The target is a Rhizobium sequence listed as signal recognition particle, possibly a single domain of it: MRLLLGALLVMAAGGTSFAQDFNQKDFMLANEAGQIIGSADLCGYKLDDAKLTAFMENTIANLDDTSRMHFTNARGAQVQLAKMMSDTERKAQCALQAKLAQKYGLTP

The starting binder is a nanobody, numbered sequentially rather than by an antibody scheme: QVQLQESGGGLVQAGDSLRLSCTTSGSTSNIYVMGWFRQAPGEEREFGASINSSGKTLYADSVKGRFTISRDNAKNTVYLQMNSLKAEDTAVYYCAAHRRGPGNGVLLNLYWGQGTQVTVSS

Predicted structure:
């Protein structure tokens, strides 16, 4: 996880251009949440407006800058990347994303 | 984890060509889709092109016919050949990779590179 940032911190004097706050846990959260939220319309599952608003305000807004950017980019990329999947893969991915939306407390 | 490193950006004139490279390292097994997105200042990141593990490609309408995505699996590298460049192609170009997760590959992890600047002057 901290490959660049961990190496960046160790190599801050020597070789890294990335002294940004990078946290593997926050990166994975941003990536998963972006995919879940960005896939809702494409997959046909519903997110609860109040729970989504609270998640954005209490979790996403408090991520480090790099992770928040990854969230936005993961969310925006879902439709185009899903076009590269077969119908079978897309359905399986959507079923999993719907279950993860429930696990994240984002569904009605 | 997957690391992506872009290269090949620079300043060119309208009508020129440029070739971007994106090399992957780390846990590179099960990379299903790789692609290029771009972001102009003040804009959201825009899809450019993608290629999947079977060689299927997809292009945004704005680059179709001018850009070509290709890959060299032996080098873990994806290329974006950009021909007939226009000022509107000016952006930071980001490599992206979706890696299939365990358990039938149903949750794809998305990774981004740091970006490479392409500037096209008139």
């Amino acid at each position: 996880m901290r490959l660049l940032l961990g190496a960046l911190l160790v190599m801050a004097a020597g070789g890294t251009s990335f002294a940004q706050d990078f946290n593997q846990k926050d990166f994975m959260l941003a990536n998963e949440a972006g995919q879940i939220i960005g896939s809702a319309d494409l997959c046909g599952y519903k997110l609860d407006d109040a729970k989504l608003t609270a998640f954005m305000e209490n979790t996403i807004a408090n991520l480090d800058d790099t992770s928040r950017m990854h969230f936005t980019n993961a969310r925006g990329a879902q439709v185009q990347l899903a076009k590269m999947m077969s119908d079978t893969e897309r359905k399986a991915q959507c079923a999993l994303q719907a279950k993860l939306a429930q696990k994240y407390g984002l569904t009605p | 984890q997957v690391q992506l490193q872009e290269s090949g950006g620079g300043l060119v004139q309208a009508g020129d060509s440029l070739r971007l490279s994106c090399t992957t390292s780390g846990s590179t097994s099960n990379i299903y889709v790789m692609g290029w997105f771009r972001q102009a200042p003040g804009e959201e990141r825009e899809f450019g092109a993608s290629i999947n593990s079977s060689g299927k490609t997809l292009y945004a309408d704005s680059v179709k016919g001018r850009f070509t995505i290709s890959r060299d699996n032996a080098k873990n590298t994806v290329y974006l050949q950009m021909n007939s460049l226009k000022a509107e192609d000016t952006a930071v170009y980001y490599c992206a990779a979706h890696r299939r997760g365990p358990g039938n590959g149903v949750l794809l992890n998305l990774y981004w590179g740091q970006g490479t600047q392409v500037t096209v002057s008139s």

The site is almost entirely helical. The binder's CDR1 and CDR2 sit around target Leu81, Lys83 and Met84, its framework lies along the helix carrying Asn73 and Ala77, and CDR3 reaches target Asn31, Gln35 and Leu96. Nothing here is measured: the structures and binding outcomes are all computed predictions.

## Round 1: Leu58→Phe

Binder Leu58, in CDR2, rests against target Lys83 and Met84. Predicted affinity declines with Phe. The variant has no reliable pose, so contacts cannot tell us why, and Leu stays.

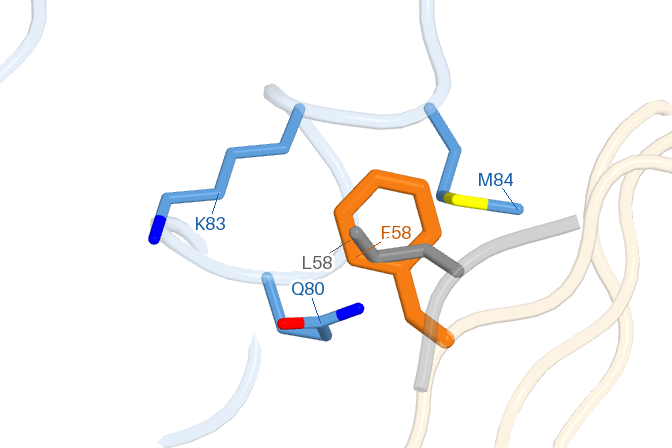
Leu58→Phe beside target Gln80, Lys83 and Met84, with the old side chain gray, the new one orange and target residues blue. These views use one predicted model apiece and draw its polar contacts as dashes; the text goes by what most predictions agree on, which may be fewer bonds.

## Round 2: Leu110→Tyr

In CDR3, Leu110 touches target Ala74 and hydrogen-bonds to target Asn31 through its backbone. With Tyr, predicted binding is about the same. The ring contacts both residues, and binder Leu108 now makes the backbone bond to Asn31. That looks like an even trade, and it is not kept.

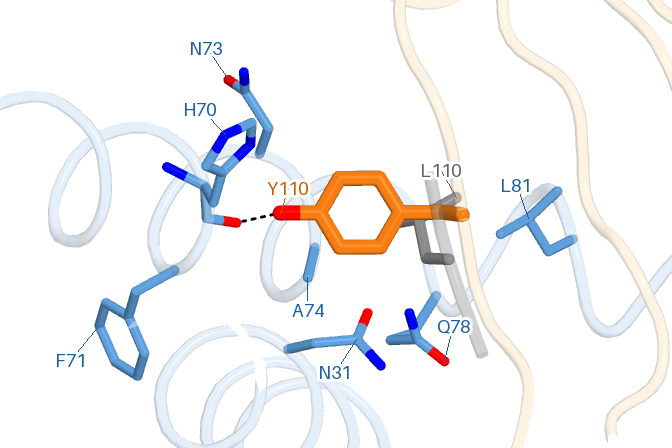
Leu110→Tyr with target Asn31, His70 and Ala74.

## Round 3: Val106→Tyr + Leu110→Glu

Val106 leans on target Leu96, while Leu110 sits by target Asn31 and Ala74. The pair is a predicted regression and is dropped. No dependable pose emerges. Putting a charge against alanine could be costly, but either change might be responsible.

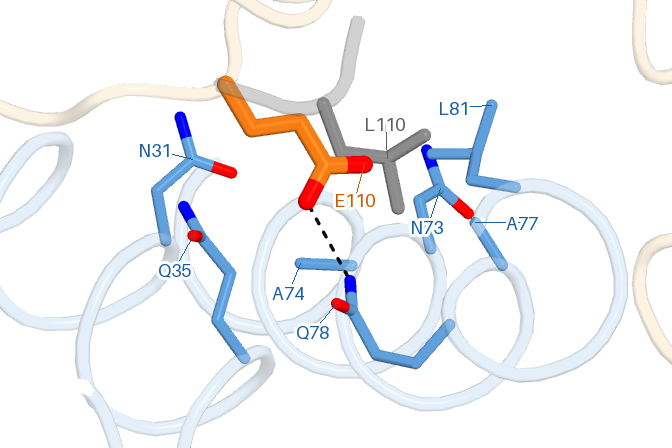
Leu110→Glu with target Asn31, Ala74 and Leu81.

## Round 4: Leu107→Asp + Leu110→Asp

Leu107 contacts target Leu96, Gln97 and Leu100, and Leu110 is again the residue by target Ala74. Predicted affinity falls, so both leucines stay. The model cannot place this variant with confidence. Two carboxylates may be poor substitutes on largely nonpolar surfaces, though their effects cannot be separated.

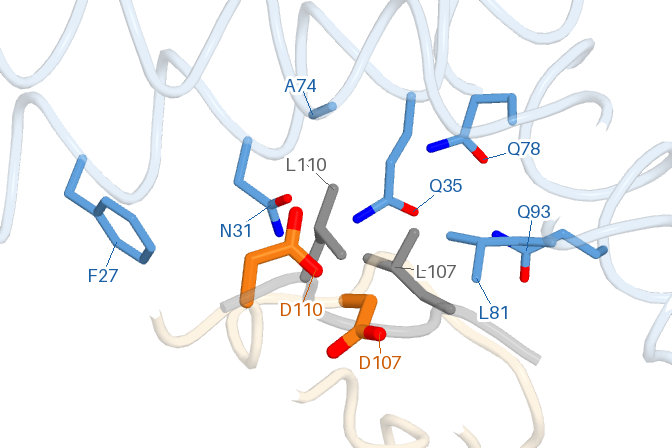
Leu107→Asp + Leu110→Asp with target Asn31, Gln35, Ala74 and Gln93.

## Round 5: Val33→Tyr

Val33, in CDR1, sits on target Leu81 and Met84. Here predicted binding is essentially unaffected. The pose shifts, Tyr33 finds no consistent contact, and the hydrogen bonds from binder Asn52 and Leu110 disappear. The contacts don't explain why this costs so little. Val stays.

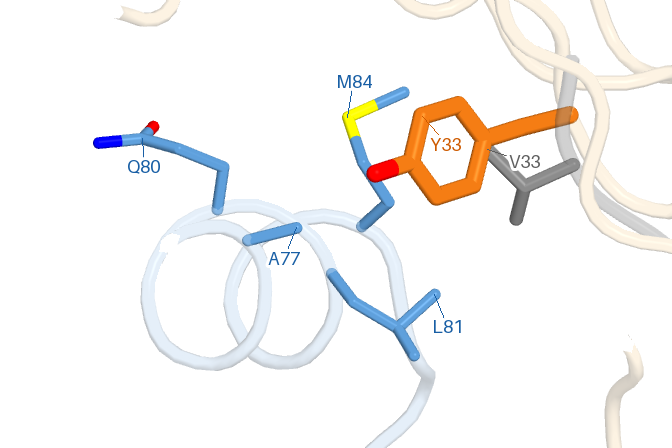
Val33→Tyr with target Gln80, Leu81 and Met84.

## Round 6: Asn109→Val

Asn109, in CDR3, only grazes target Asn31 and Gln35. Against the target, this variant is a large predicted improvement and becomes the best design so far. Val109 settles onto target Phe27 and Met28. Nearby, Leu107 reaches target Gln35, Leu110 reaches target His70, and the Leu108 backbone bonds to target Asn31. The likely reason is that an underused polar residue has given way to one that covers a hydrophobic patch and seats the loop.

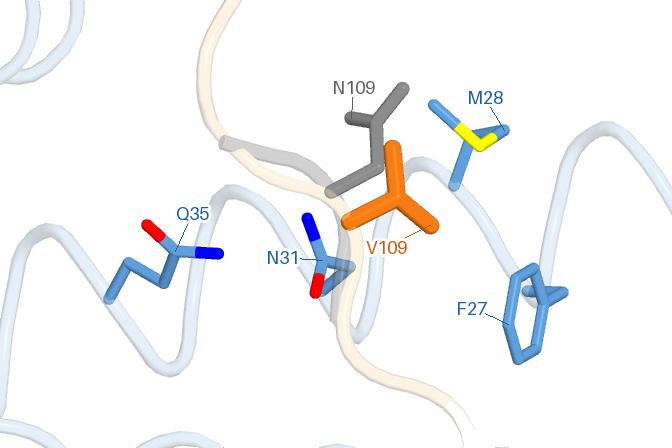
Asn109→Val with target Phe27, Met28, Asn31 and Gln35.

## Round 7: Thr57→Trp + Val106→Thr

Thr57 hardly reaches target Met84, and Val106 now only brushes target Gln93 and Leu96. Predicted affinity holds level, and neither change is kept. Trp57 remains peripheral, while the backbones of Thr106 and Leu110 bond to target Gln93 and His70 respectively. Extra hydrogen bonds need not pay, perhaps because they replace bonds to water.

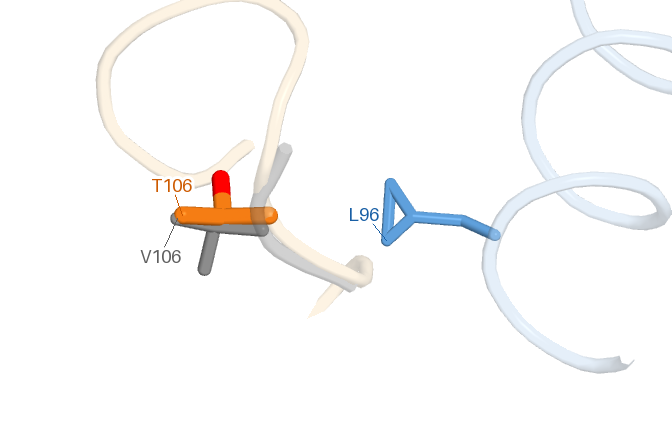
Val106→Thr beside target Leu96.

## Round 8: Tyr32→Trp + Ser50→Asp

Tyr32 lies against target Met85 and Glu89 and bonds to the backbone of target Ser86. Ser50 scarcely meets target Met84. Predicted binding suffers badly, and the pair is dropped. Trp32 contacts target Leu81, Met84 and Met85, and Asp50 presses on Met84. Binder Asn52 loses its bond to the Met84 backbone, and Leu107 loses some contacts. Either the bulkier ring or a charge beside methionine could be the cause.

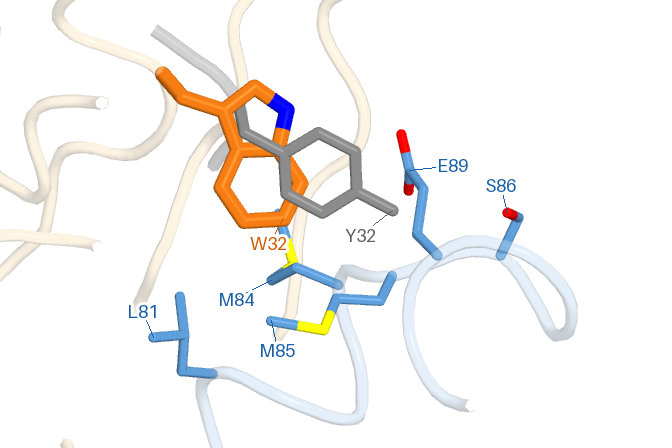
Tyr32→Trp with target Leu81, Met84, Met85, Ser86 and Glu89.

## Round 9: His98→Phe

His98, at the base of CDR3, touches target Leu81. The Phe variant is a predicted step back, so His stays. Phe keeps that contact and adds target Ala77, which doesn't explain the loss. The imidazole's polarity may matter to the loop itself.

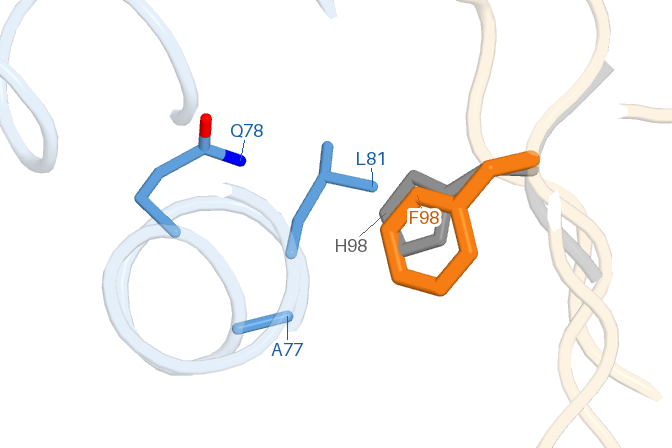
His98→Phe with target Ala77, Gln78 and Leu81.

## Round 10: Leu58→Phe

This change now meets the Val109 background, where Leu58 still lies on target Lys83 and Met84. Predicted affinity drops sharply, and Leu stays. Phe touches the same two residues, but binder Lys56 loses its bond to the Lys83 backbone, and contacts in CDR3 rearrange. Phe may nudge the whole binder out of register.

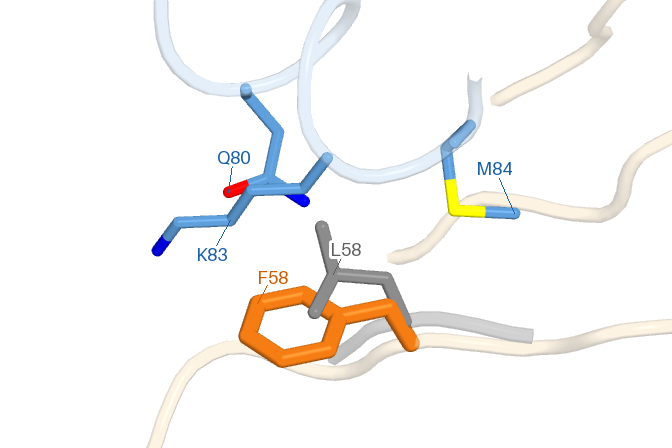
Leu58→Phe with target Gln80, Lys83 and Met84.

## Round 11: Asn52→Trp

Asn52, in CDR2, contacts target Met84 and hydrogen-bonds to its backbone. With Trp, predicted binding is far weaker, and the change is discarded. No trustworthy pose results. A large indole probably cannot reproduce the small amide's close approach to the backbone.

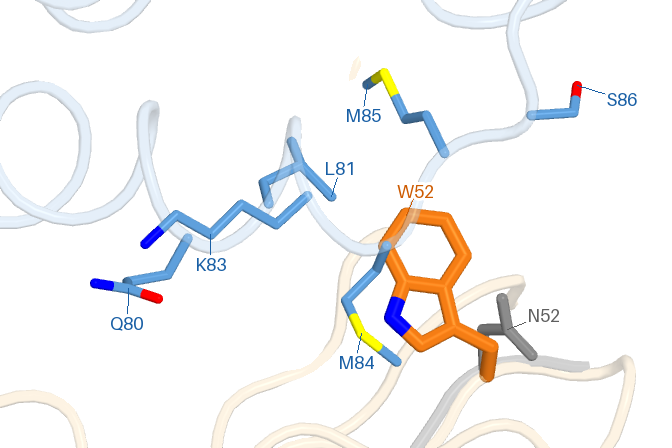
Asn52→Trp laid onto the earlier design's pose, near target Lys83, Met84 and Met85.

## Round 12: Leu110→Val

Leu110 touches target His70 and Ala74, with its backbone bonded to target Asn31. This is a predicted improvement and is carried forward. Val gives up His70 but keeps the rest, and binder Val109 gains contact with Asn31. Tyr was tolerated here earlier, so simple crowding is an unlikely explanation. The β-branched Val may instead favor a useful loop shape.

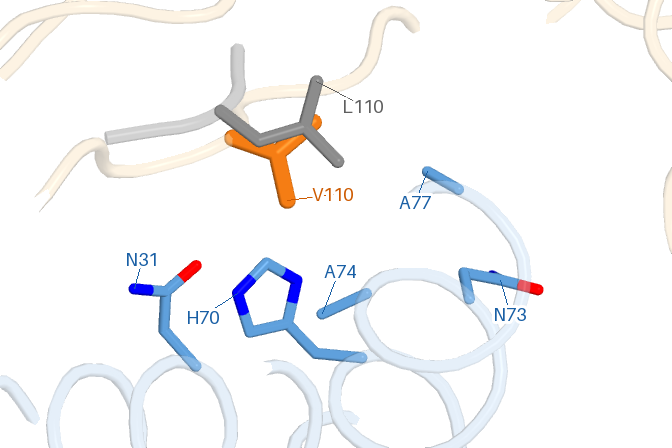
Leu110→Val with target Asn31, His70 and Ala74.

## Round 13: Asn52→Ile

Asn52 still supplies its hydrogen bond to the backbone of target Met84. Predicted affinity falls steeply with Ile, so Asn stays. Ile touches Met84 but cannot make that bond. Since the two side chains are similar in size, this points to the amide as what matters.

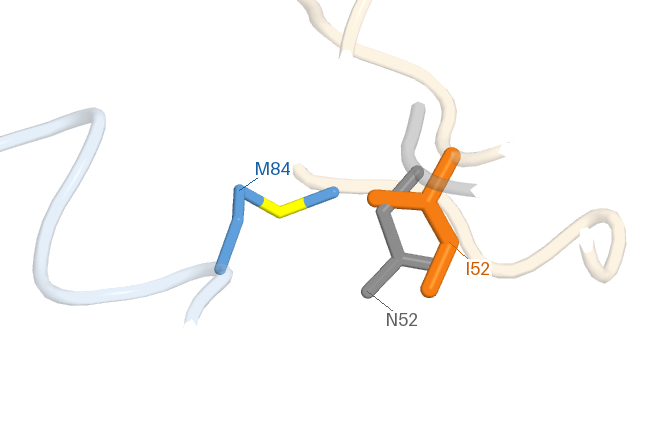
Asn52→Ile beside target Met84.

## Round 14: Leu107→Arg

Leu107 now lies among target Glu32, Gln35, Leu96, Gln97 and Leu100. Predicted binding improves, and Arg joins the best design so far. It trades most of that packing for a salt bridge with Glu32, while binder Tyr32 gains target Leu81 and Val106 gains target Ala92. Charge complementarity is the likely reason, consistent with the poor showing of the Asp107 pair in round 4.

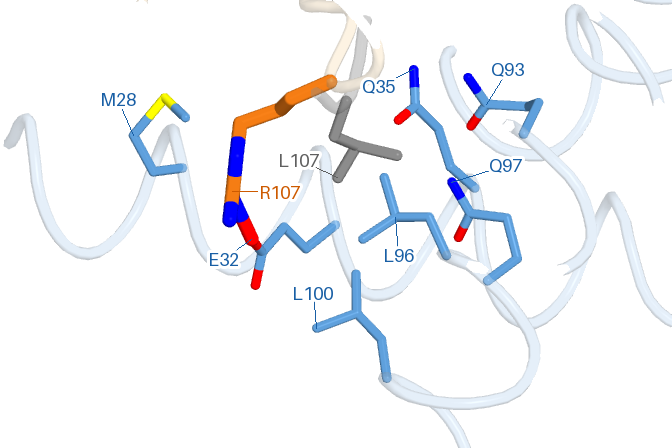
Leu107→Arg with target Glu32, Gln35, Leu96 and Leu100.

## Round 15: Leu58→Trp + Leu108→Val

Leu58 covers target Lys83 and Met84. Leu108 touches target Leu81, and its backbone bonds to target Asn31 and Gln35. Together the changes make no real predicted difference and are not kept. Val108 preserves its contacts, Trp58 touches only Met84, and binder Tyr32 lets go of target Met85 and Glu89. Opposing effects could be cancelling, but Trp cautions against blaming size alone for the Phe58 results.

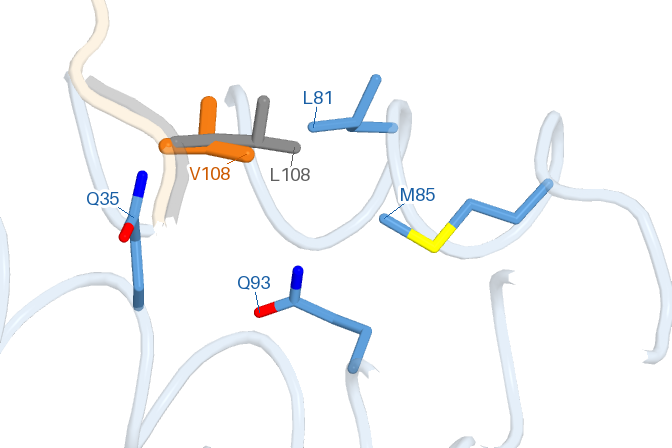
Leu108→Val with target Gln35, Leu81 and Met85.

## Round 16: Val106→Leu + Val109→Tyr

Val106 contacts target Ala92 and Leu96, with a backbone bond to target Gln93. Val109 sits on target Phe27, Met28 and Asn31. Predicted affinity stays about level, so both valines remain. Leu106 keeps only the backbone bond. Tyr109 swaps Phe27 for contact and a hydrogen bond with target Glu32, while binder Leu108 loses its bond to Asn31. Gains and losses seem to balance.

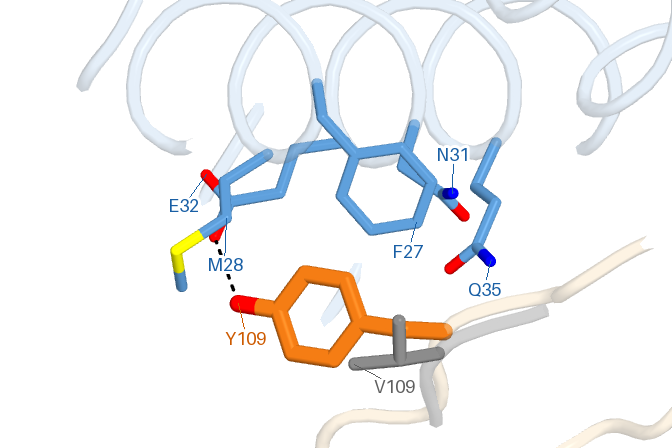
Val109→Tyr with target Phe27, Met28, Asn31 and Glu32.

## Round 17: Val106→Leu + Leu108→Phe

Val106 again starts on target Ala92, Gln93 and Leu96, and Leu108 on target Leu81, Asn31 and Gln35. Predicted binding improves, and both changes are carried forward. Leu106 retains Ala92 and the Gln93 bond. Phe108 keeps its backbone bonds and spans target Leu81 and Met85, while binder Tyr32 leaves target Met85 and Glu89 to bond with the Met84 backbone. Fuller coverage of this nonpolar surface is a plausible reason, but neither change is tested alone.

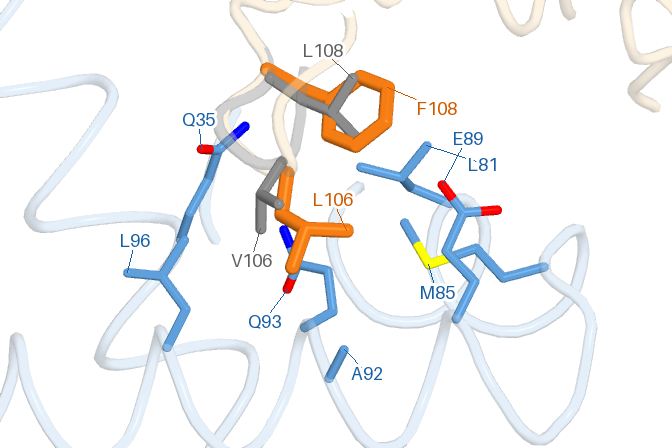
Val106→Leu + Leu108→Phe with target Leu81, Met85, Ala92, Gln93 and Leu96.

## Round 18: Tyr32→Phe

Tyr32 now rests on target Leu81 and Met84 and bonds to the Met84 backbone. The prediction is roughly a tie, and Tyr stays. Phe loses the bond but adds target Met85, while binder Val33 slips off Leu81. The hydroxyl appears dispensable.

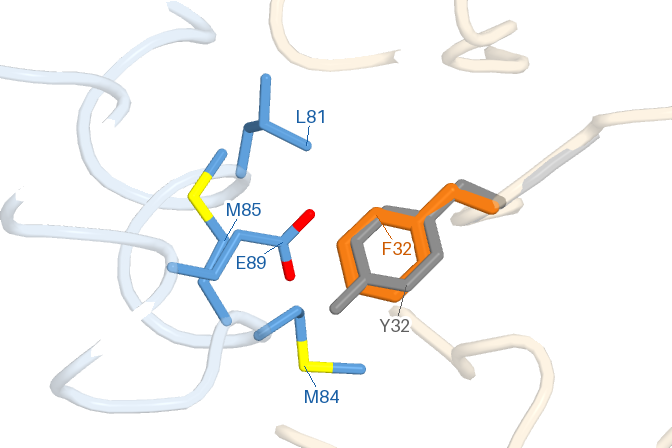
Tyr32→Phe with target Leu81, Met84 and Met85.

## Round 19: Asn52→Tyr

Asn52 remains against target Met84, bonded to its backbone. Predicted affinity declines heavily, and Asn stays. No convincing pose is found. Tyr can donate a hydrogen bond, but probably from too far out to replace the amide.

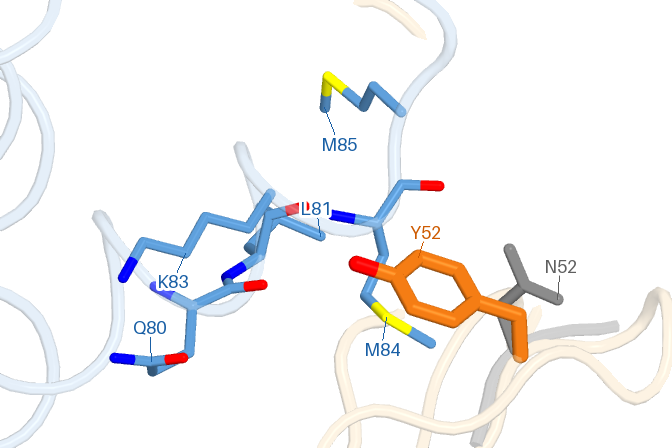
Asn52→Tyr laid onto the earlier design's pose, near target Lys83, Met84 and Met85.

## What this target wants

The best design overall comes from round 17 and carries Val106→Leu + Leu107→Arg + Leu108→Phe + Asn109→Val + Leu110→Val: QVQLQESGGGLVQAGDSLRLSCTTSGSTSNIYVMGWFRQAPGEEREFGASINSSGKTLYADSVKGRFTISRDNAKNTVYLQMNSLKAEDTAVYYCAAHRRGPGNGLRFVVYWGQGTQVTVSS

It is predicted to bind far better than the start, with a confidently modelled interface.

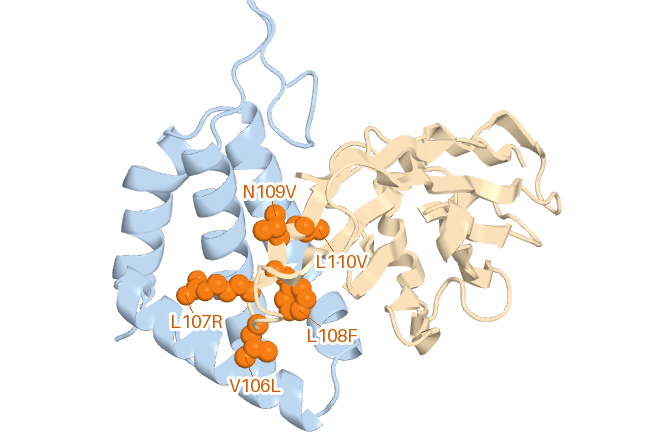
The final complex, with the target pale blue, the binder pale orange and side chains that differ from the start as orange spheres.

The predictions favor a mostly hydrophobic CDR3 with one well-placed positive charge. The clearest gain is Val109 on target Phe27 and Met28, followed by Val110 on target Ala74 and Arg107 paired with target Glu32. Leu106 and Phe108 are favored as a pair. The loop's backbone bonds to target Asn31, Gln35 and Gln93 complete this side of the interface.

Around target Leu81 and Met84, the predictions favor keeping what is there: above all the amide of Asn52, along with Leu58, His98 and either Tyr or Phe at binder position 32. Binder Glu44 and Arg100 also form modelled salt bridges with target Arg75 and Glu89, though neither is varied.

They disfavor Trp, Ile or Tyr at binder position 52 and Phe at 58 or 98. Acidic residues at 50, 107 and 110 also look risky, though they appear only in paired changes. Added contacts alone are a poor guide to predicted binding, so check what each change costs elsewhere in the interface.